An isoleucine on a helical face of the target, a DUF302 domain-containing protein, offers a hydrophobic foothold among glutamates and lysines, with a stretch of β-strand nearby. The binder is a 118-residue nanobody (VHH). All structures and outcomes described here come from computational prediction and may differ from what the real proteins do.

Target sequence: MKYGILKETEYEFEEAIIKLNAELQKEGFGILMRIDLDEKFKAKLGIDFKKYTILGACNPKNAHKAILAEENVGLFLPCNVIVYEKGEKTVVAAIKPTIAMSSTENDAVYEIAKEIEESLKRAINSL

Starting nanobody: QVQLQESGGGLVQAGGSLRLSCAASGTTLSILFVGWYRQAPGKERELVAGIFSNGGTFYADSVKSRFTISRDNAKNTVYLQMNSLKPEDTAVYYCAAFHEKDLDTQYWGQGTQVTVSS

The predicted pose of the binder on its target:
């Protein structure tokens, strides 16, 4: 997909999250945020929804460089990674930083975004 | 203060067995995800087995059917039974625990050496 790096996995939902965390750690990412949207829909709207989680992944070295290059880049941080059930499979998808940060029109940010994106590709493809 | 302590490592011949233990203080392992990780010299640390608070387990392909993770809630301890050991299993083995909904905070043990001789 144009704005993300997607992989369908055969892992159970929570197993996929743990394995994703391990692969992200190899690339220097930590998962700083977790929002379980299905639980939010149930609590706020009374709606049953499939398991759907938004994770905020951050590589501190790259985030630090990016903010030094463009103070407002924090609007795009941390990198969102989604995990959701699709039938018997679990889908994992990460945002492409080169797409998300393109509107900054900042060459230094774009180079950092490429580096982050390659790290996310390696983590996602290793699942 | 949460502390994890691994034990049970050592030297064993190929084909042998070892049981690693991860005992916790300052937290209750039954409400956490607990994983066993290993790191061989010159290699990245890898997740080899995990157990969720609900009792669900999973394994890396390289250890599937040979390793078994289990939990004893009364002893606040997670085990890794390692059978049919191979020289390729030689590594420092680490226990890690974290809340399944809060992955930012992780607790790690100091590691225990497992050496499998041919």
């Amino acid at each position: 997909m144009k704005y993300g790096i997607l992989k369908e996995t055969e892992y159970e939902f929570e197993e996929a999250i743990i394995k994703l965390n391990a692969e992200l750690q190899k690339e220097g990412f930590g998962i700083l945020m977790r929002i379980d949207l299905d639980e939010k829909f149930k609590a706020k709207l009374g709606i049953d929804f499939k398991k759907y989680t938004i994770l905020g992944a951050c590589n501190p070295k790259n985030a630090h460089k990016a903010i030094l290059a463009e103070e407002n880049v924090g609007l795009f941080l941390p990198c969102n990674v989604i995990v959701y059930e699709k039938g018997e499979k679990t889908v994992v998808a990460a945002i492409k930083p080169t797409i998300a940060m393109s509107s900054t029109e900042n060459d230094a940010v774009y180079e950092i975004a490429k580096e982050i994106e390659e790290s996310l590709k390696r983590a996602i493809n290793s699942l | 203060q949460v502390q994890l302590q691994e034990s049970g490592g050592g030297l064993v011949q190929a084909g042998g067995s070892l049981r690693l233990s991860c005992a916790a203080s300052g937290t209750t392992l039954s409400i956490l995800f607990v994983g066993w990780y290993r790191q061989a010299p010159g290699k990245e640390r890898e997740l080899v087995a995990g157990i969720f608070s609900n009792g669900g387990t999973f394994y890396a392909d390289s250890v599937k059917s040979r390793f078994t993770i289990s939990r004893d809630n009364a002893k606040n301890t997670v085990y890794l039974q390692m059978n049919s050991l191979k020289p390729e299993d030689t590594a420092v083995y680490y226990c890690a625990a974290f809340h399944e909904k809060d992955l930012d905070t992780q607790y790690w043990g100091q590691g225990t050496q497992v050496t499998v001789s041919s």

Residues are numbered sequentially along each chain, not by an antibody scheme, and substitutions are always in the binder. In the starting model, binder Phe33 (CDR1), Phe52 and Phe58 (CDR2) and Phe98 (CDR3) gather around target Ile18. Framework Leu47 rests on target Lys19 and Ala22, and framework Glu44 on Lys26. CDR3 also runs along the target strand from Ile31 to Asp36, and its Gln106 hydrogen-bonds to target Gln25. Each mutant is built from, and compared with, the best design so far.

The first mutant changes phenylalanine 33 to leucine and glutamate 100 to aspartate, and is predicted to be severely damaging. Beforehand, Phe33 lies against target Ile18, and Glu100 in CDR3 makes a backbone hydrogen bond to target Arg34. The mutant has no reliably modelled placement, so its contacts are unknown. Leucine may cover Ile18 less well than a ring, or aspartate may alter the loop, but the effects cannot be separated.

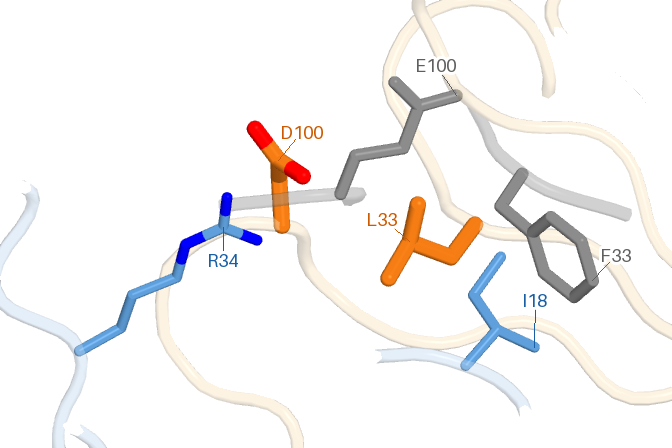
Phenylalanine 33 to leucine and glutamate 100 to aspartate near target Ile18 and Arg34, with old side chains gray, new ones orange and target residues blue. Only one of the repeated predictions is pictured each time, with dashes for its possible hydrogen bonds; the description keeps to bonds found in a majority of the models.

Combining glutamate 100 to aspartate with lysine 101 to alanine is predicted to destabilize the complex greatly. Lys101 in CDR3 forms salt bridges with target Asp36 and Glu39, despite lying close to the like-charged Arg34. Alanine cannot make these ion pairs, which may explain why no dependable pose emerges. Asp100, shared with the previous mutant, is also a suspect.

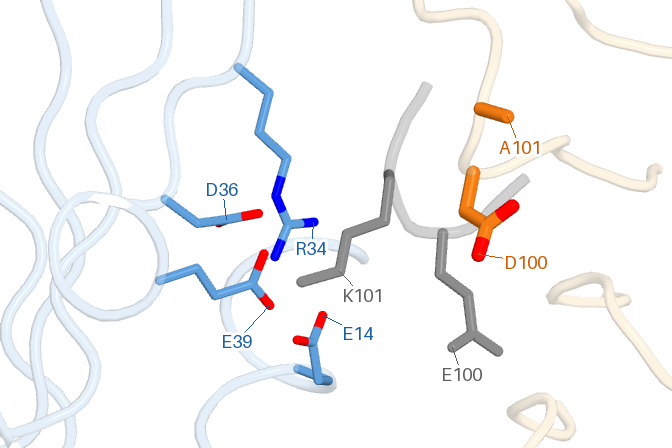
Glutamate 100 to aspartate and lysine 101 to alanine, overlaid on the earlier pose beside target Glu14, Arg34, Asp36 and Glu39.

On its own, glutamate 100 to glutamine is predicted to be tolerated. The backbone hydrogen bond to target Arg34 persists, suggesting that it does not need a negative side chain. Elsewhere, binder Leu103 gains contact with target Asn21, while Phe58 loses contact with Ile18 and Lys19. With no net gain, the starting nanobody remains the best design so far.

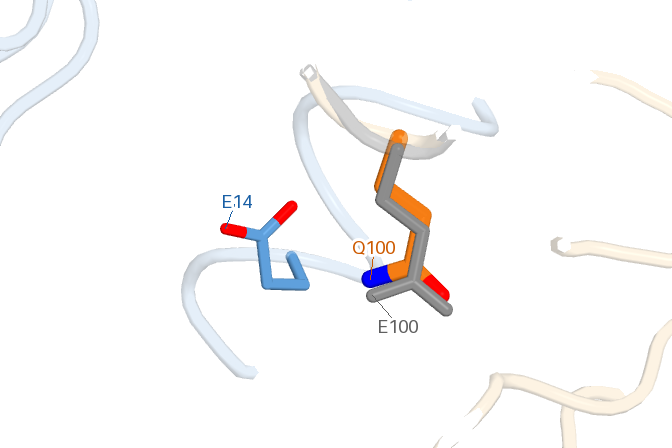
Glutamate 100 to glutamine, shown with target Glu14.

The next mutant pairs lysine 101 to alanine with leucine 103 to phenylalanine, and heavy damage is predicted. Besides removing the charge that faces target Asp36 and Glu39, it puts a rigid ring where Leu103 of CDR3 meets target Ile31. The binder's position becomes uncertain. Both mutants containing Ala101 fare badly, consistent with a need for the salt bridges, although crowding by Phe103 could contribute here.

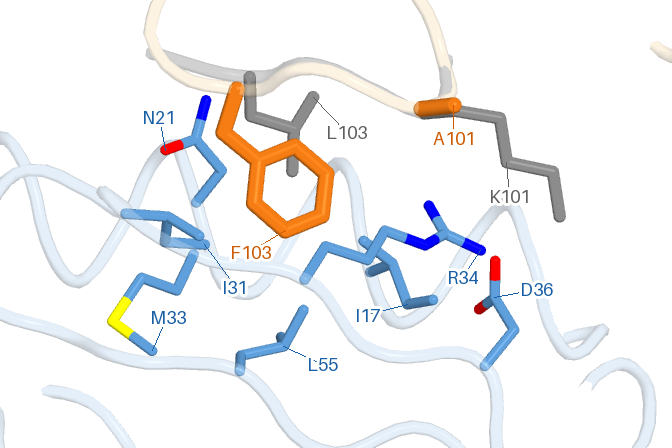
Lysine 101 to alanine and leucine 103 to phenylalanine, overlaid on the earlier pose among target residues including Asn21, Ile31, Arg34 and Asp36.

The single substitution lysine 101 to arginine is predicted to destabilize the complex. The positive charge remains, yet the model no longer places the binder with confidence. In this background, the broader guanidinium group may fit less easily between the target's acidic pair and its Arg34.

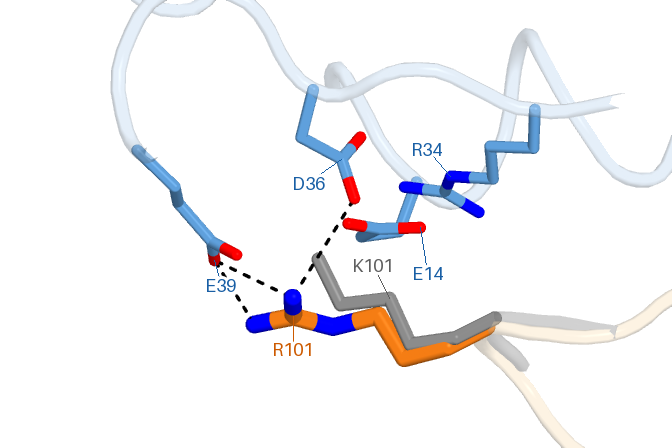
Lysine 101 to arginine beside target Glu14, Arg34, Asp36 and Glu39.

Glycine 56 to arginine, together with glutamate 100 to glutamine, is predicted to be advantageous. Gly56 in CDR2 has no consistent contact, whereas Arg56 reaches Glu12 in a target loop, lying against it and forming a salt bridge. Gln100 keeps the backbone hydrogen bond to Arg34. Since the glutamine alone makes little difference, the arginine is the likelier source of the gain, and its charge suits an area rich in glutamate. Both substitutions are carried forward in the new best design so far.

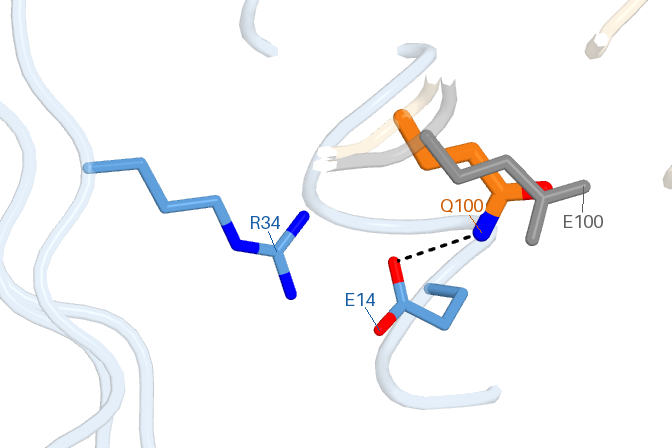
Glutamate 100 to glutamine in the double mutant, with target Glu14 and Arg34.

A CDR3 mutant with phenylalanine 98 to tyrosine and aspartate 104 to lysine is predicted to be neutral. Tyr98 gives up the contact with target Ile18 and only grazes Asn21. Lys104 still lies against target Leu32, but the main-chain hydrogen bond between Asp104 and target Ile31 is lost. The contacts do not explain why these losses cost so little. Neither substitution is kept.

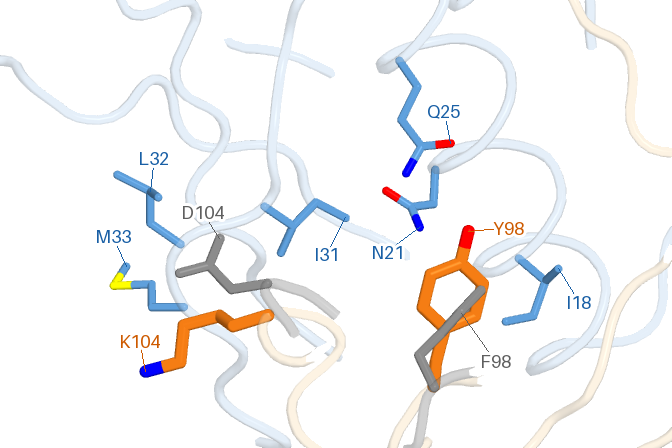
Phenylalanine 98 to tyrosine and aspartate 104 to lysine, with target residues including Ile18, Asn21, Ile31 and Leu32.

Lysine 101 to arginine, now in the design carrying Arg56 and Gln100, is again predicted to be damaging. Lysine bridges to target Asp36 and Glu39, while the arginine mutant yields no trustworthy arrangement. The added contact at Glu12 apparently does not compensate, and lysine stays.

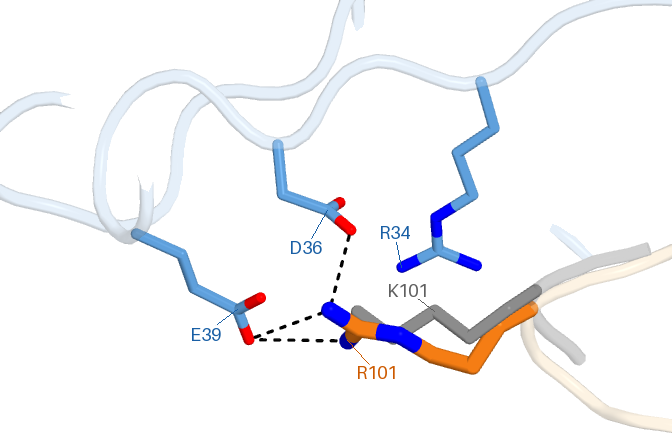
Lysine 101 to arginine near target Arg34, Asp36 and Glu39.

When phenylalanine 33 to leucine is joined by phenylalanine 52 to glutamine, the complex is predicted to be strongly destabilized. Both rings originally touch target Ile18, and Phe52 also rests against Glu14 and Glu15. No settled pose remains. Shrinking one side chain and making the other polar plausibly strips hydrophobic cover from Ile18, though the share of each is unknown.

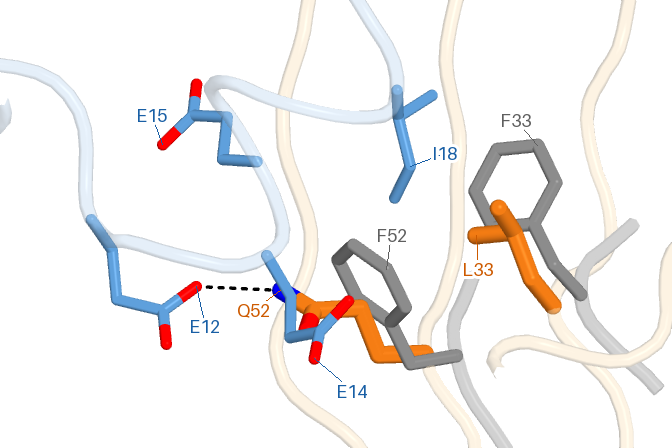
Phenylalanine 33 to leucine and phenylalanine 52 to glutamine, facing target Glu12, Glu14, Glu15 and Ile18.

Reverting arginine 56 to glycine while changing histidine 99 to tyrosine is predicted to be damaging. Glycine cannot form the salt bridge to target Glu12, and the mutant cannot be positioned reliably. His99 in CDR3 has no lasting target contact to lose. The result agrees with a useful role for Arg56, but an effect of tyrosine on the loop is not excluded.

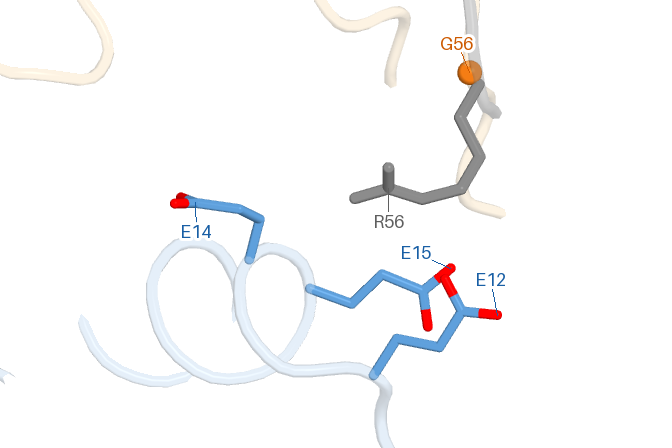
Arginine 56 to glycine near target Glu12, Glu14 and Glu15.

For phenylalanine 58 to tryptophan with phenylalanine 98 to tryptophan, the prediction is a large destabilization. Phe58 normally lies across target Glu15, Ile18 and Lys19, and Phe98 also meets Ile18. The mutant's binding geometry is unresolved. The larger indole rings may overfill the space around the helix, though either alone could be responsible.

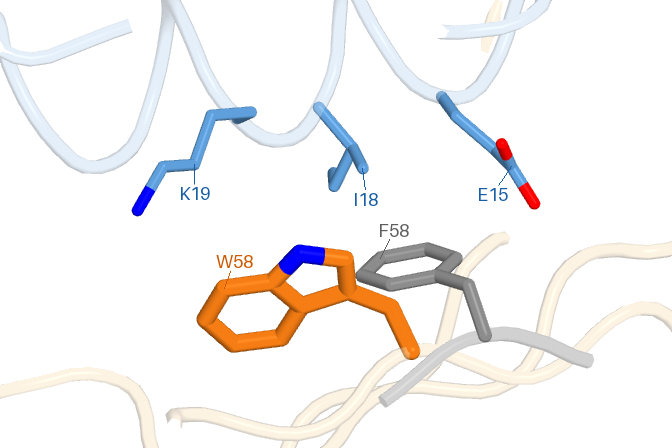
Phenylalanine 58 to tryptophan against target Glu15, Ile18 and Lys19.

Phenylalanine 33 to serine, with no other change, is predicted to be highly damaging. A small polar side chain replaces the ring on target Ile18, and no credible pose is found. This mutant isolates position 33 and suggests that hydrophobic bulk there is central to the interface. It also makes Leu33 a plausible contributor to the earlier losses.

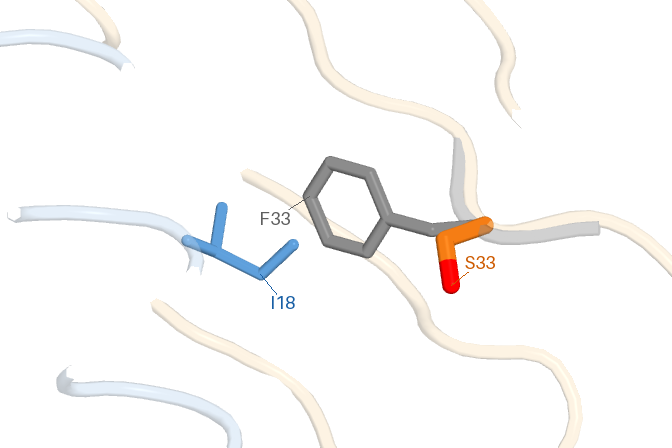
Phenylalanine 33 to serine, overlaid on the earlier pose next to target Ile18.

Changing phenylalanine 58 to isoleucine and glutamine 100 to leucine is predicted to leave stability about the same. Ile58 retains target Glu15 but no longer reaches Ile18 or Lys19. Leu100 keeps the backbone hydrogen bond to Arg34 and adds contacts with Glu14 and Ile18, while binder Arg56 gains a salt bridge to Glu15. Gains and losses may cancel, and the best design so far is unchanged.

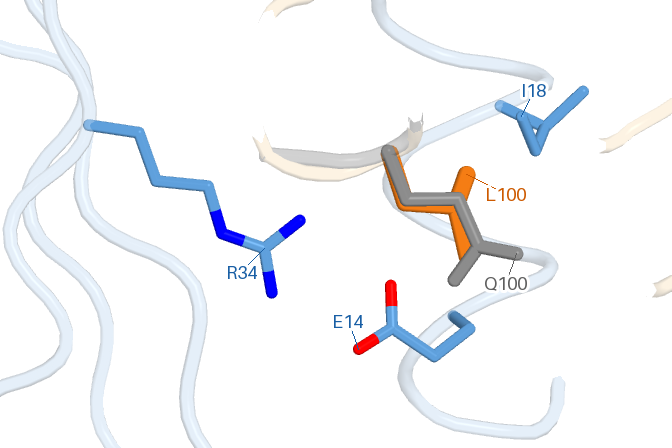
Glutamine 100 to leucine, with target Glu14, Ile18 and Arg34.

The substitution phenylalanine 52 to isoleucine is predicted to stabilize the complex. Ile52 stays against target Glu14 and Ile18 but leaves Glu15, and binder Leu103 picks up target Asn21. A smaller aliphatic side chain may let the binder settle more comfortably on the helix while keeping the surface hydrophobic. Ile52 enters the best design so far.

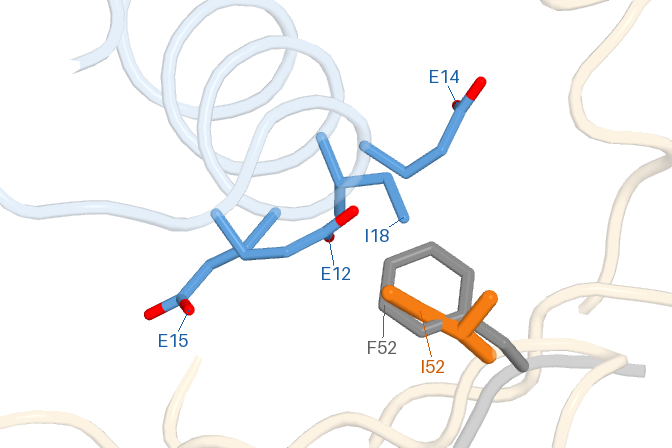
Phenylalanine 52 to isoleucine among target Glu12, Glu14, Glu15 and Ile18.

Leucine 32 to methionine, combined with isoleucine 52 to leucine, is predicted to be advantageous. Binder position 32 in CDR1 makes no persistent target contact with either side chain. Leu52 keeps target Glu14 and loses Ile18. The contacts therefore do not account for the improvement, and neither substitution can be credited alone. Both are retained in the best design so far.

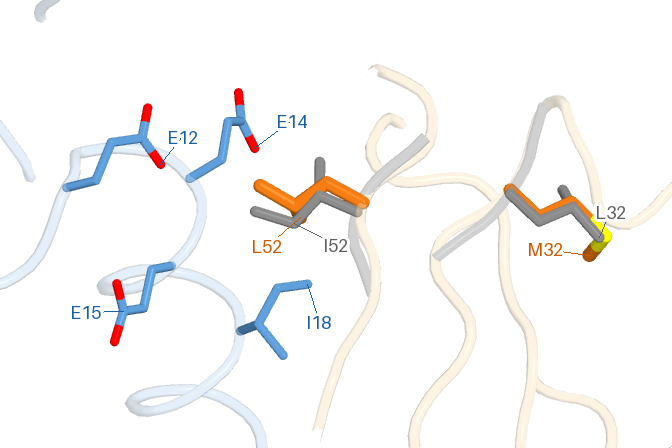
Leucine 32 to methionine and isoleucine 52 to leucine, with target Glu12, Glu14, Glu15 and Ile18.

The following mutant carries lysine 101 to arginine and threonine 105 to asparagine, a pair predicted to be tolerated. Arg101 forms a salt bridge with target Glu39, but loses both the bridge to Asp36 and the close approach to Arg34. Position 105 in CDR3 has no stable contact before or after. The cost of arginine thus seems to depend on context, whether the changes at 32 and 52 or the accompanying asparagine. The pair is not adopted.

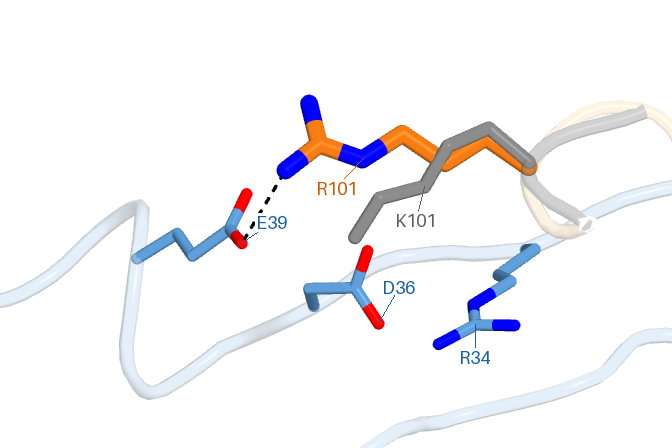
Lysine 101 to arginine, drawn with target Arg34, Asp36 and Glu39.

Little change is predicted for tyrosine 59 to methionine with phenylalanine 98 to tyrosine. Tyr59 in CDR2 only brushes target Lys19, and methionine makes no regular contact. Here Tyr98 stays on target Ile18 and adds a hydrogen bond to Asn21. Binder Leu52 also reaches Ile18, and Leu103 meets target Arg34. These additions bring no clear predicted benefit, so the mutant is set aside.

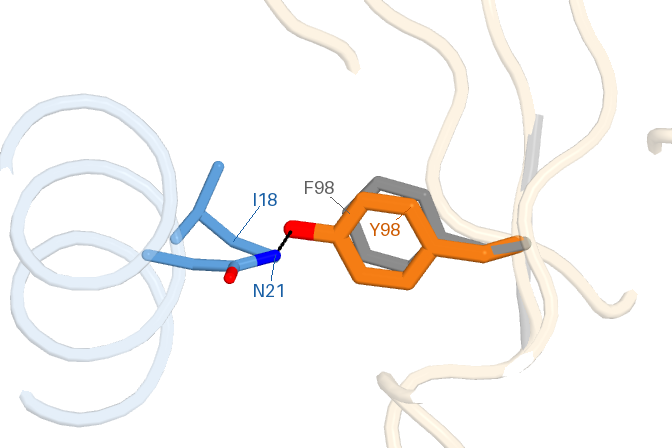
Phenylalanine 98 to tyrosine beside target Ile18 and Asn21.

The best design overall carries Met32, Leu52, Arg56 and Gln100. It is predicted to be far better than the starting nanobody, and its interface is modelled with confidence. Arg56 still lies against target Glu12, although the salt bridge is not seen in this model.

Final nanobody: QVQLQESGGGLVQAGGSLRLSCAASGTTLSIMFVGWYRQAPGKERELVAGILSNGRTFYADSVKSRFTISRDNAKNTVYLQMNSLKPEDTAVYYCAAFHQKDLDTQYWGQGTQVTVSS

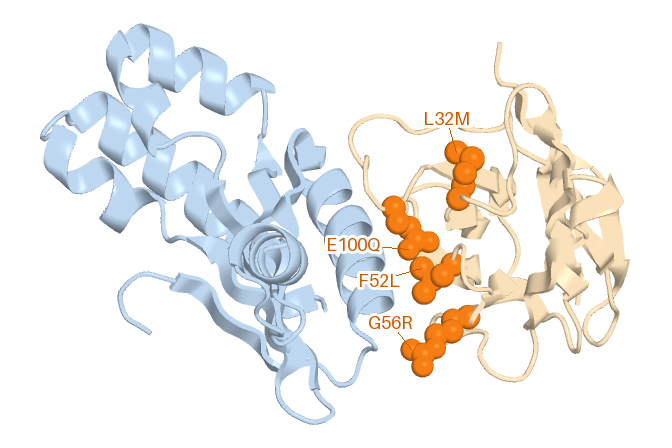
The final complex, with the target pale blue, the binder pale orange and side chains that differ from the start as orange spheres.

The predictions favor a hydrophobic cluster around target Ile18, flanked by positive charges that meet the target's acidic residues. Binder Phe33 has the clearest support. Phenylalanine also serves at 58 and 98, with Ile58 and Tyr98 tolerated in the combinations tried. Position 52 does best with a medium aliphatic side chain, and position 56 with arginine directed at target Glu12. Lysine is the most dependable choice at 101, facing target Asp36 and Glu39. Position 100 keeps its backbone hydrogen bond to Arg34 with glutamate, glutamine or leucine, while Leu103 and Asp104 line the strand at target Ile31 and Leu32. The predictions argue against a small polar residue at 33 and against tryptophan at both 58 and 98. Leu33, Gln52, Asp100, Ala101 and Phe103 also warrant caution, although each appears only in damaging double mutants.